Designing a nanobody against an OmpA family protein

The site on this bacterial OmpA family protein posed a problem of mixed chemistry. Nonpolar helix side chains lay beside a strand whose backbone offered hydrogen bonds, and charged residues bordered both, so a binder had to accommodate oily and polar groups within a small area. All structures and effects described here were predicted, and none rests on a binding measurement.

Target sequence: MKPDGAKILDRLVEFLNQNPDKRVELEGHADWIGTEKYNQGLSERRAASVRNYLVKKGINLNRITTRGFGELKPIADNKTREGRAKNRRVEVKVR

Starting nanobody: QVQLVESGGGLAKPGGSLRLSCVATGTTRRLDKAGWYRQAPGKDRELVAEIDSGGSTNYADSVKGRFTISRDDAKNAVYLQMSDLKSEDTAVYYCNIKILVRSARYRLYYEYWGQGTRVTVSS

Modelled complex:
Amino acid sequence: MKPDGAKILDRLVEFLNQNPDKRVELEGHADWIGTEKYNQGLSERRAASVRNYLVKKGINLNRITTRGFGELKPIADNKTREGRAKNRRVEVKVR
Amino acid sequence: QVQLVESGGGLAKPGGSLRLSCVATGTTRRLDKAGWYRQAPGKDRELVAEIDSGGSTNYADSVKGRFTISRDDAKNAVYLQMSDLKSEDTAVYYCNIKILVRSARYRLYYEYWGQGTRVTVSS
């Protein structure tokens, strides 16, 4: 059985197929554990993982922009486990 | 797909009040973060106010003490109460919503914008 992660990305694929003039910006983020350099790379890889799935499903690469922000854009308190989990994320911006 | 329906804009006099509303349709998911941005002609879009799922708020300095953001999770709605309006508040106001979709492997924040509602403050 496939994890439900593929299903949430399949909804994005379906939307992009139905709206061929739209593009997507994928912004990767990390929590503060580790160095800034490590977290920059991690955040970039996190965004790239989503991009690679979209490309695998047939979305043209020129419709996808990725960027990593490392740990520098937290949305929750890095001092708590729950906050760090929220910071480990990809922001999906459809344009 | 998710759509944001904004209302409550219009014409006000200096010192007056308006209340903006933003209702997210097309989803049963809870709003994770919501806010209002504004854009005056010829200027960049700027944050006015935002509120997270825990109720914590953040305001631009130019509106502190005059504007109040609130949310109603049962309606998937976000409100901006604007008081003591000034000509400098004239702008198109845009609702911004983030919705968290998560699984074991992915934590994705989908960002949505409203179409904008115009606020004009003039004597």

Residues are numbered sequentially along each chain, not by an antibody scheme. The starting nanobody engaged mainly through CDR3, in which Arg107, Tyr109 and Glu111 paired backbone to backbone with the target strand at Val90 and Val92. Binder Tyr106, Leu108 and Tyr110 met the helical surface around target Ile8, Leu9 and Leu12. Each trial mutated the incumbent, the best design up to that point, and was compared with it.

1. R29Y and E111G together were predicted to destabilize the complex. In CDR1, Arg29 had sat near the like-charged target Arg11, while Glu111 had formed a salt bridge with target Arg95 and rested against Lys93. The variant could not be placed reliably. Glycine removes the charge and loosens the backbone, but neither mutation could be blamed individually.

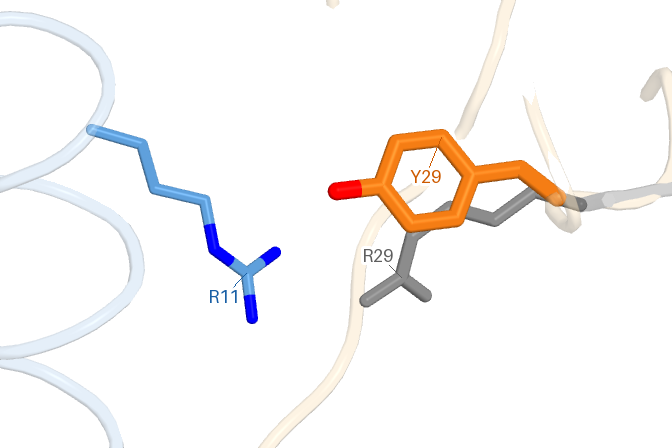
R29Y near target Arg11, overlaid on the earlier pose, with the old side chain gray, the new one orange and target residues blue. Throughout, dashed lines are the polar contacts of just the one model drawn; only those that persist from model to model count as bonds in the text.

2. With E111L alone, the modelled interaction got weaker. The pose was again uncertain, so the new contacts could not be read. Leucine cannot replace the salt bridge to target Arg95, which suggested that this basic patch favored an acid.

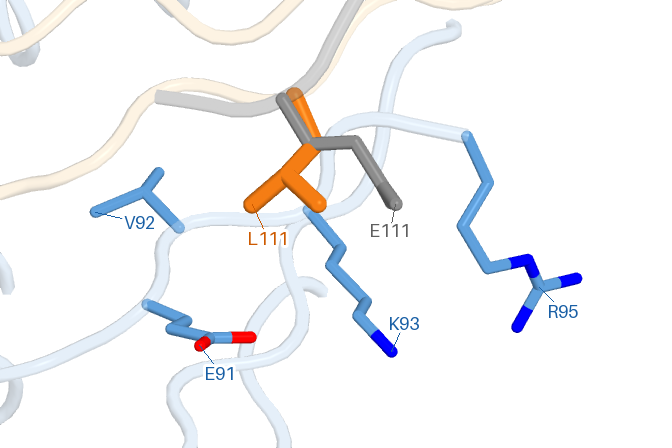
E111L with target Glu91, Val92, Lys93 and Arg95.

3. Y110W was predicted to destabilize the complex. Tyr110 had lain against target Leu12 and Val92 and hydrogen-bonded to the backbone of Ile8. No dependable pose emerged for tryptophan, which lacks the hydroxyl and may have been too bulky.

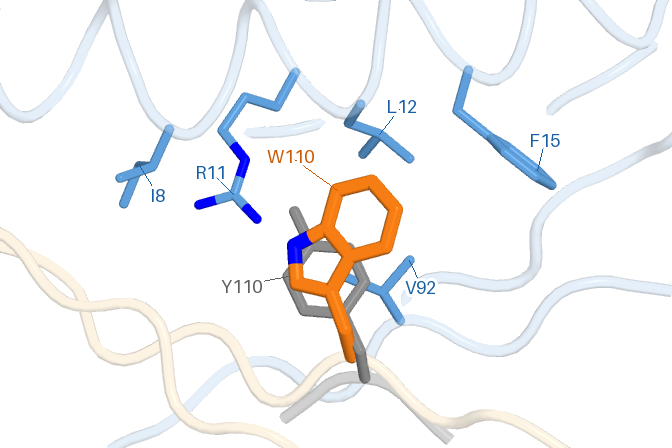
Y110W with target Ile8, Arg11, Leu12, Phe15 and Val92.

4. V101D strengthened the modelled interaction and became the incumbent. Val101 in CDR3 had touched target Ile8; aspartate kept that contact and added a salt bridge to Arg11, the likely source of the gain. Elsewhere, binder Tyr106 reached Ile8, while Leu108 lost contact with Val92.

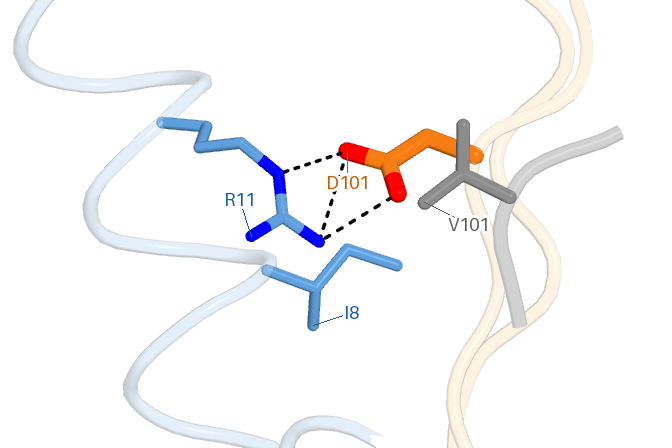
V101D beside target Ile8 and Arg11.

5. Combining Y106S with E111K made the modelled interaction far weaker. Tyr106 had covered target Gly5, Ile8, Leu9 and Val50 and hydrogen-bonded to Ser49, and Glu111 in this incumbent formed its salt bridge with Lys93. The variant had no trustworthy pose. Lost nonpolar surface and charge repulsion were both plausible, but could not be separated.

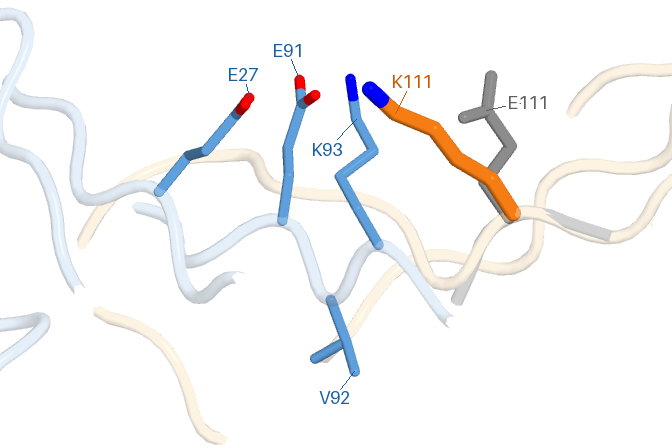
E111K overlaid on the earlier pose, with target Glu27, Glu91, Val92 and Lys93.

6. Y110R was predicted to destabilize the complex severely. The tyrosine's contacts with target Leu12 and Val92 gave way to an unresolved binding mode. A positive charge probably suited neither this nonpolar surface nor the neighboring target Arg11.

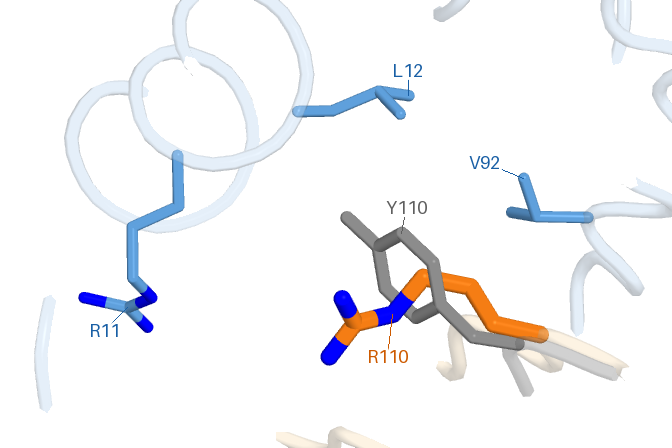
Y110R overlaid on the earlier pose, with target Arg11, Leu12 and Val92.

7. After R107D, the modelled interaction was weaker. Arg107 had lain along target Lys86 and Arg89. Aspartate kept the backbone bond to Val90 and added one to Arg88, but lost those side-chain contacts and formed no salt bridge. Reach may have mattered more here than complementary charge.

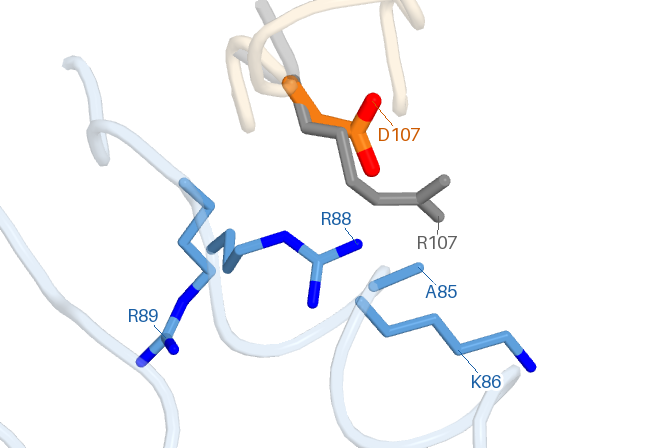
R107D with target Ala85, Lys86, Arg88 and Arg89.

8. E111W was predicted to destabilize the complex. Tryptophan retained the backbone bond to target Val92 and the contact with Lys93, and it also touched and hydrogen-bonded to Glu91. These additions apparently did not repay the lost salt bridge with Lys93, in keeping with the earlier replacements of this acid.

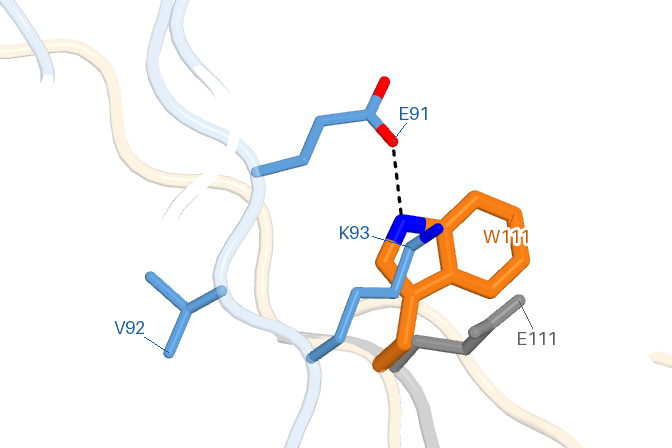
E111W with target Glu91, Val92 and Lys93.

9. R105L with L108I was predicted to stabilize the complex greatly, and the pair was carried forward. Arg105 had only grazed target Ser49, whereas Leu105 made a backbone bond to Val90. Position 108 exchanged contacts with Ile8 and Val90 for Ile8, Leu12 and Val92. The pose shifted, with CDR3 sliding along the target strand: Arg107 now paired with Val90 and Val92, Tyr109 with Val92 and Val94, and Glu111 with Val94, while Tyr110 lay against Leu12, Phe15 and Val94. The longer pairing may explain the gain. Isoleucine favors strand conformations and leucine removed a charge near basic target residues, but neither mutation was tested alone.

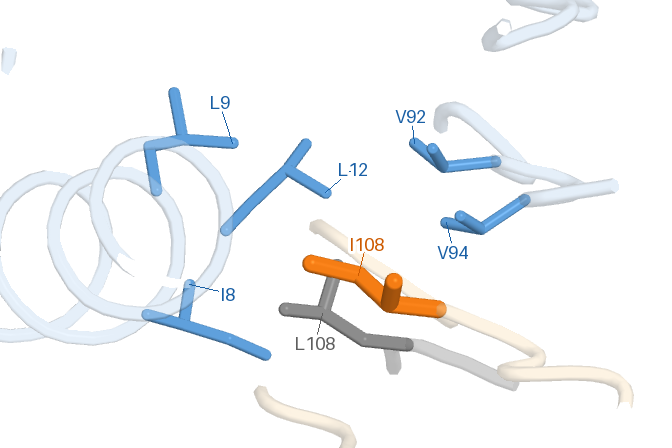
L108I with target Ile8, Leu9, Leu12, Val92 and Val94, the old binder overlaid on the new pose.

10. S103N and Y106V left predicted stability about the same, and the incumbent stayed. Asn103 kept the serine's contact with target Ile8 and added a hydrogen bond to the Asp4 backbone. Val106 retained only Ile8, giving up Gly5, Leu9, Val50 and Val90. Either the changes offset each other or the large ring mattered less than its contacts implied.

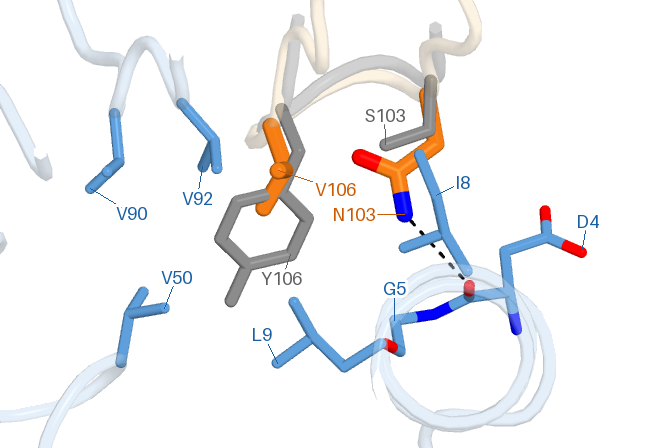
Y106V and S103N with target Asp4, Gly5, Ile8, Leu9, Val50, Val90 and Val92.

11. For R29E with R107M, the modelled interaction was essentially unchanged. Glu29 ended the apposition of like charges at target Arg11 but found no lasting partner. Met107 lost contact with Ile75 while preserving the Glu91 contact and the backbone bonds to Val90 and Val92, suggesting that this position did not need a positive charge.

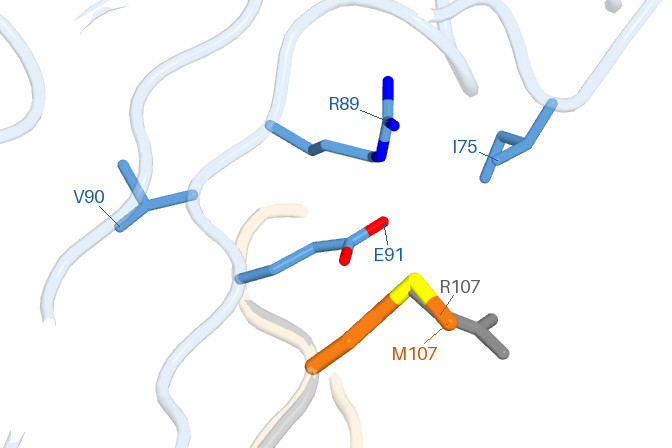
R107M with target Ile75, Arg89, Val90 and Glu91.

12. L105I together with Y110F made the modelled interaction much weaker. Ile105 still bonded to the backbone of target Val90. Phe110 kept Leu12 and Phe15 but lost Val94, and binder Glu111 lost its backbone bond to that same valine. The damage appeared to center on the end of the paired strand, although this trial alone could not assign it.

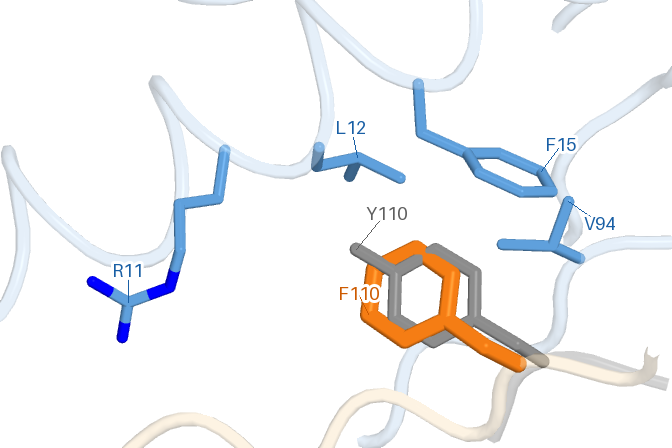
Y110F with target Arg11, Leu12, Phe15 and Val94.

13. Y110F by itself was predicted to destabilize the complex greatly, so it sufficed to account for the previous result. The ring again left target Val94, now touching Arg11 as well as Leu12 and Phe15, and binder Tyr109 lost its backbone bonds to Val92 and Val94. The hydroxyl may have helped to seat the ring, but it had no evident hydrogen bond in this pose, and the contacts did not reveal its role.

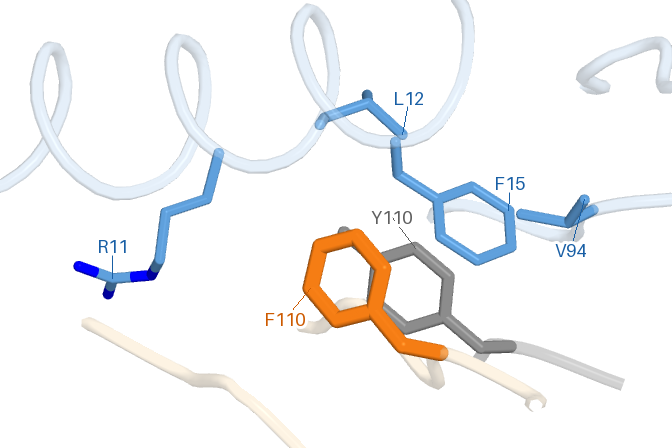
Y110F with target Arg11, Leu12, Phe15 and Val94.

14. K98E was predicted to stabilize the complex and joined the incumbent. Lys98, near the base of CDR3, had made no persistent contact with the target. Glutamate formed a salt bridge with target Arg95, which binder Glu111 now also touched. Reversing the charge probably turned an unwelcoming neighbor of that arginine into a partner.

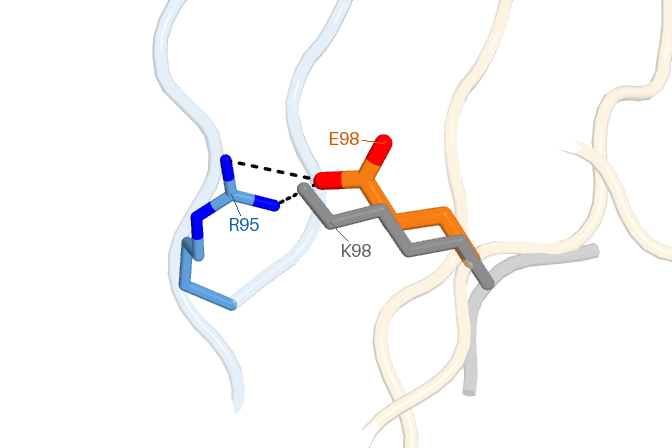
K98E beside target Arg95.

15. S103T made little difference to the modelled interaction. Threonine kept the contact with target Ile8 and added Asp4, while binder Leu105 reached Arg89. These extra contacts seemed too peripheral to matter, and serine was retained.

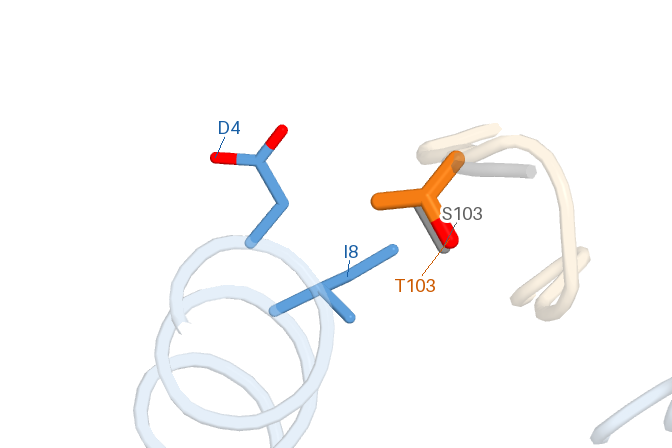
S103T with target Asp4 and Ile8.

16. With L105I alone, predicted stability held level. Both isomers made the backbone bond to target Val90, an interaction that requires no particular side chain. This further implicated Y110F in trial 12.

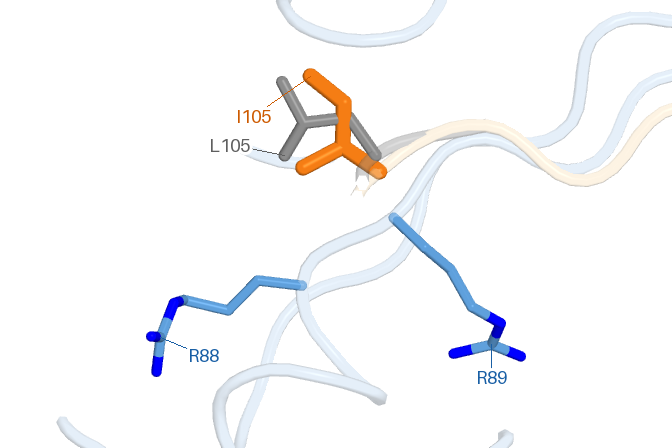
L105I near target Arg88 and Arg89.

17. R102K had no appreciable effect on the modelled interaction. Arginine and lysine each only brushed target Ile8, so exchanging one long cation for another at this CDR3 position altered little.

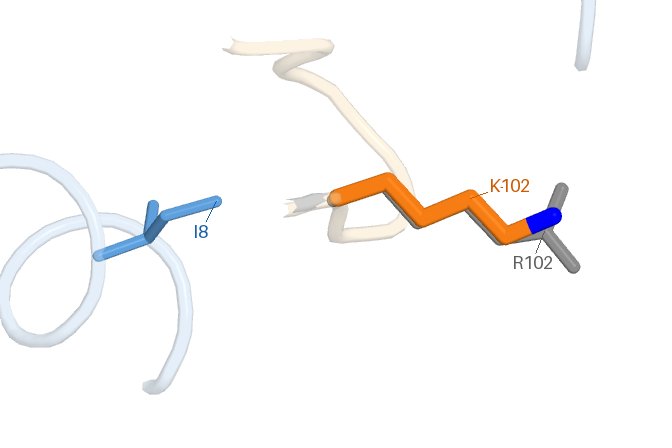
R102K near target Ile8.

18. Y110W, now tested in the shifted pose, left the modelled interaction far weaker. Like tyrosine, tryptophan touched target Leu12, Phe15 and Val94, but binder Asp101 lost both its Ile8 contact and its salt bridge to Arg11. Binder Arg29 also no longer lay near Arg11. The larger ring may have kept its own contacts at the expense of those nearby.

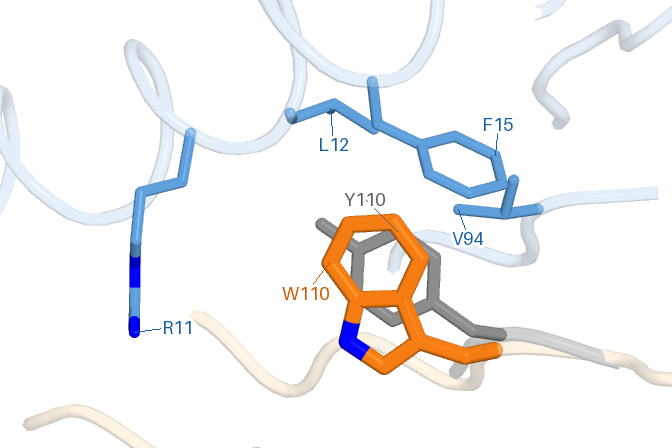
Y110W with target Arg11, Leu12, Phe15 and Val94.

19. L105V was predicted neither to stabilize nor to destabilize the complex appreciably. Valine preserved the backbone bond to target Val90, as isoleucine had, suggesting that the exact shape of this aliphatic side chain was unimportant.

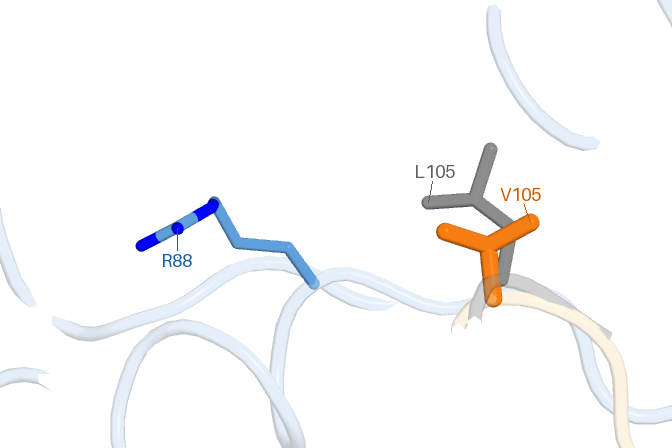
L105V near target Arg88.

The best design overall was the incumbent from trial 14, carrying K98E, V101D, R105L and L108I. Its interface was predicted with confidence, and its modelled interaction was far stronger than that of the starting nanobody.

Final nanobody: QVQLVESGGGLAKPGGSLRLSCVATGTTRRLDKAGWYRQAPGKDRELVAEIDSGGSTNYADSVKGRFTISRDDAKNAVYLQMSDLKSEDTAVYYCNIEILDRSALYRIYYEYWGQGTRVTVSS

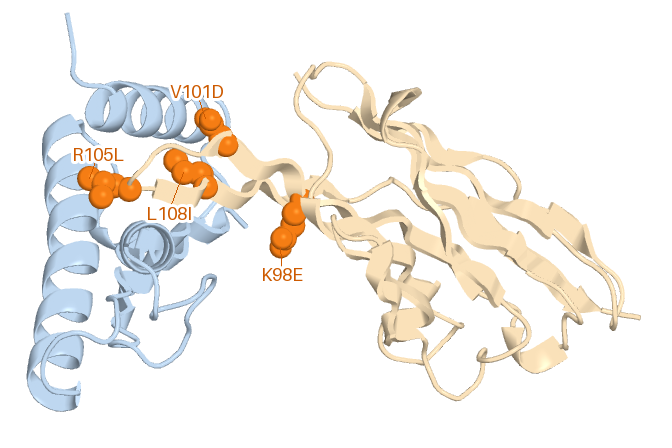
The final complex, with the target pale blue, the binder pale orange and side chains that differ from the start as orange spheres.

The predictions favored a CDR3 whose backbone, at positions 105, 107, 109 and 111, paired with target Val90, Val92 and Val94. Leucine, isoleucine and valine served equally at 105, and Ile108, adopted together with Leu105, fitted against target Ile8, Leu12 and Val92. Position 110 was especially demanding: tyrosine was preferred, and phenylalanine, tryptophan and arginine all weakened the modelled interaction. Binder positions 102 and 103 tolerated conservative changes, and Tyr106, despite its broad contacts, was not shown to be indispensable.

Around this core, the predictions favored acids facing basic target residues, with Asp101 at Arg11 and Glu98 at Arg95. They also favored keeping Glu111, although its replacements were tested only before the pose shifted. Acid was not welcome everywhere, since aspartate at 107 was disfavored in the earlier pose. The changes to avoid, on these predictions, were replacing Tyr110, removing the charge at 111 and disturbing the backbone pairing.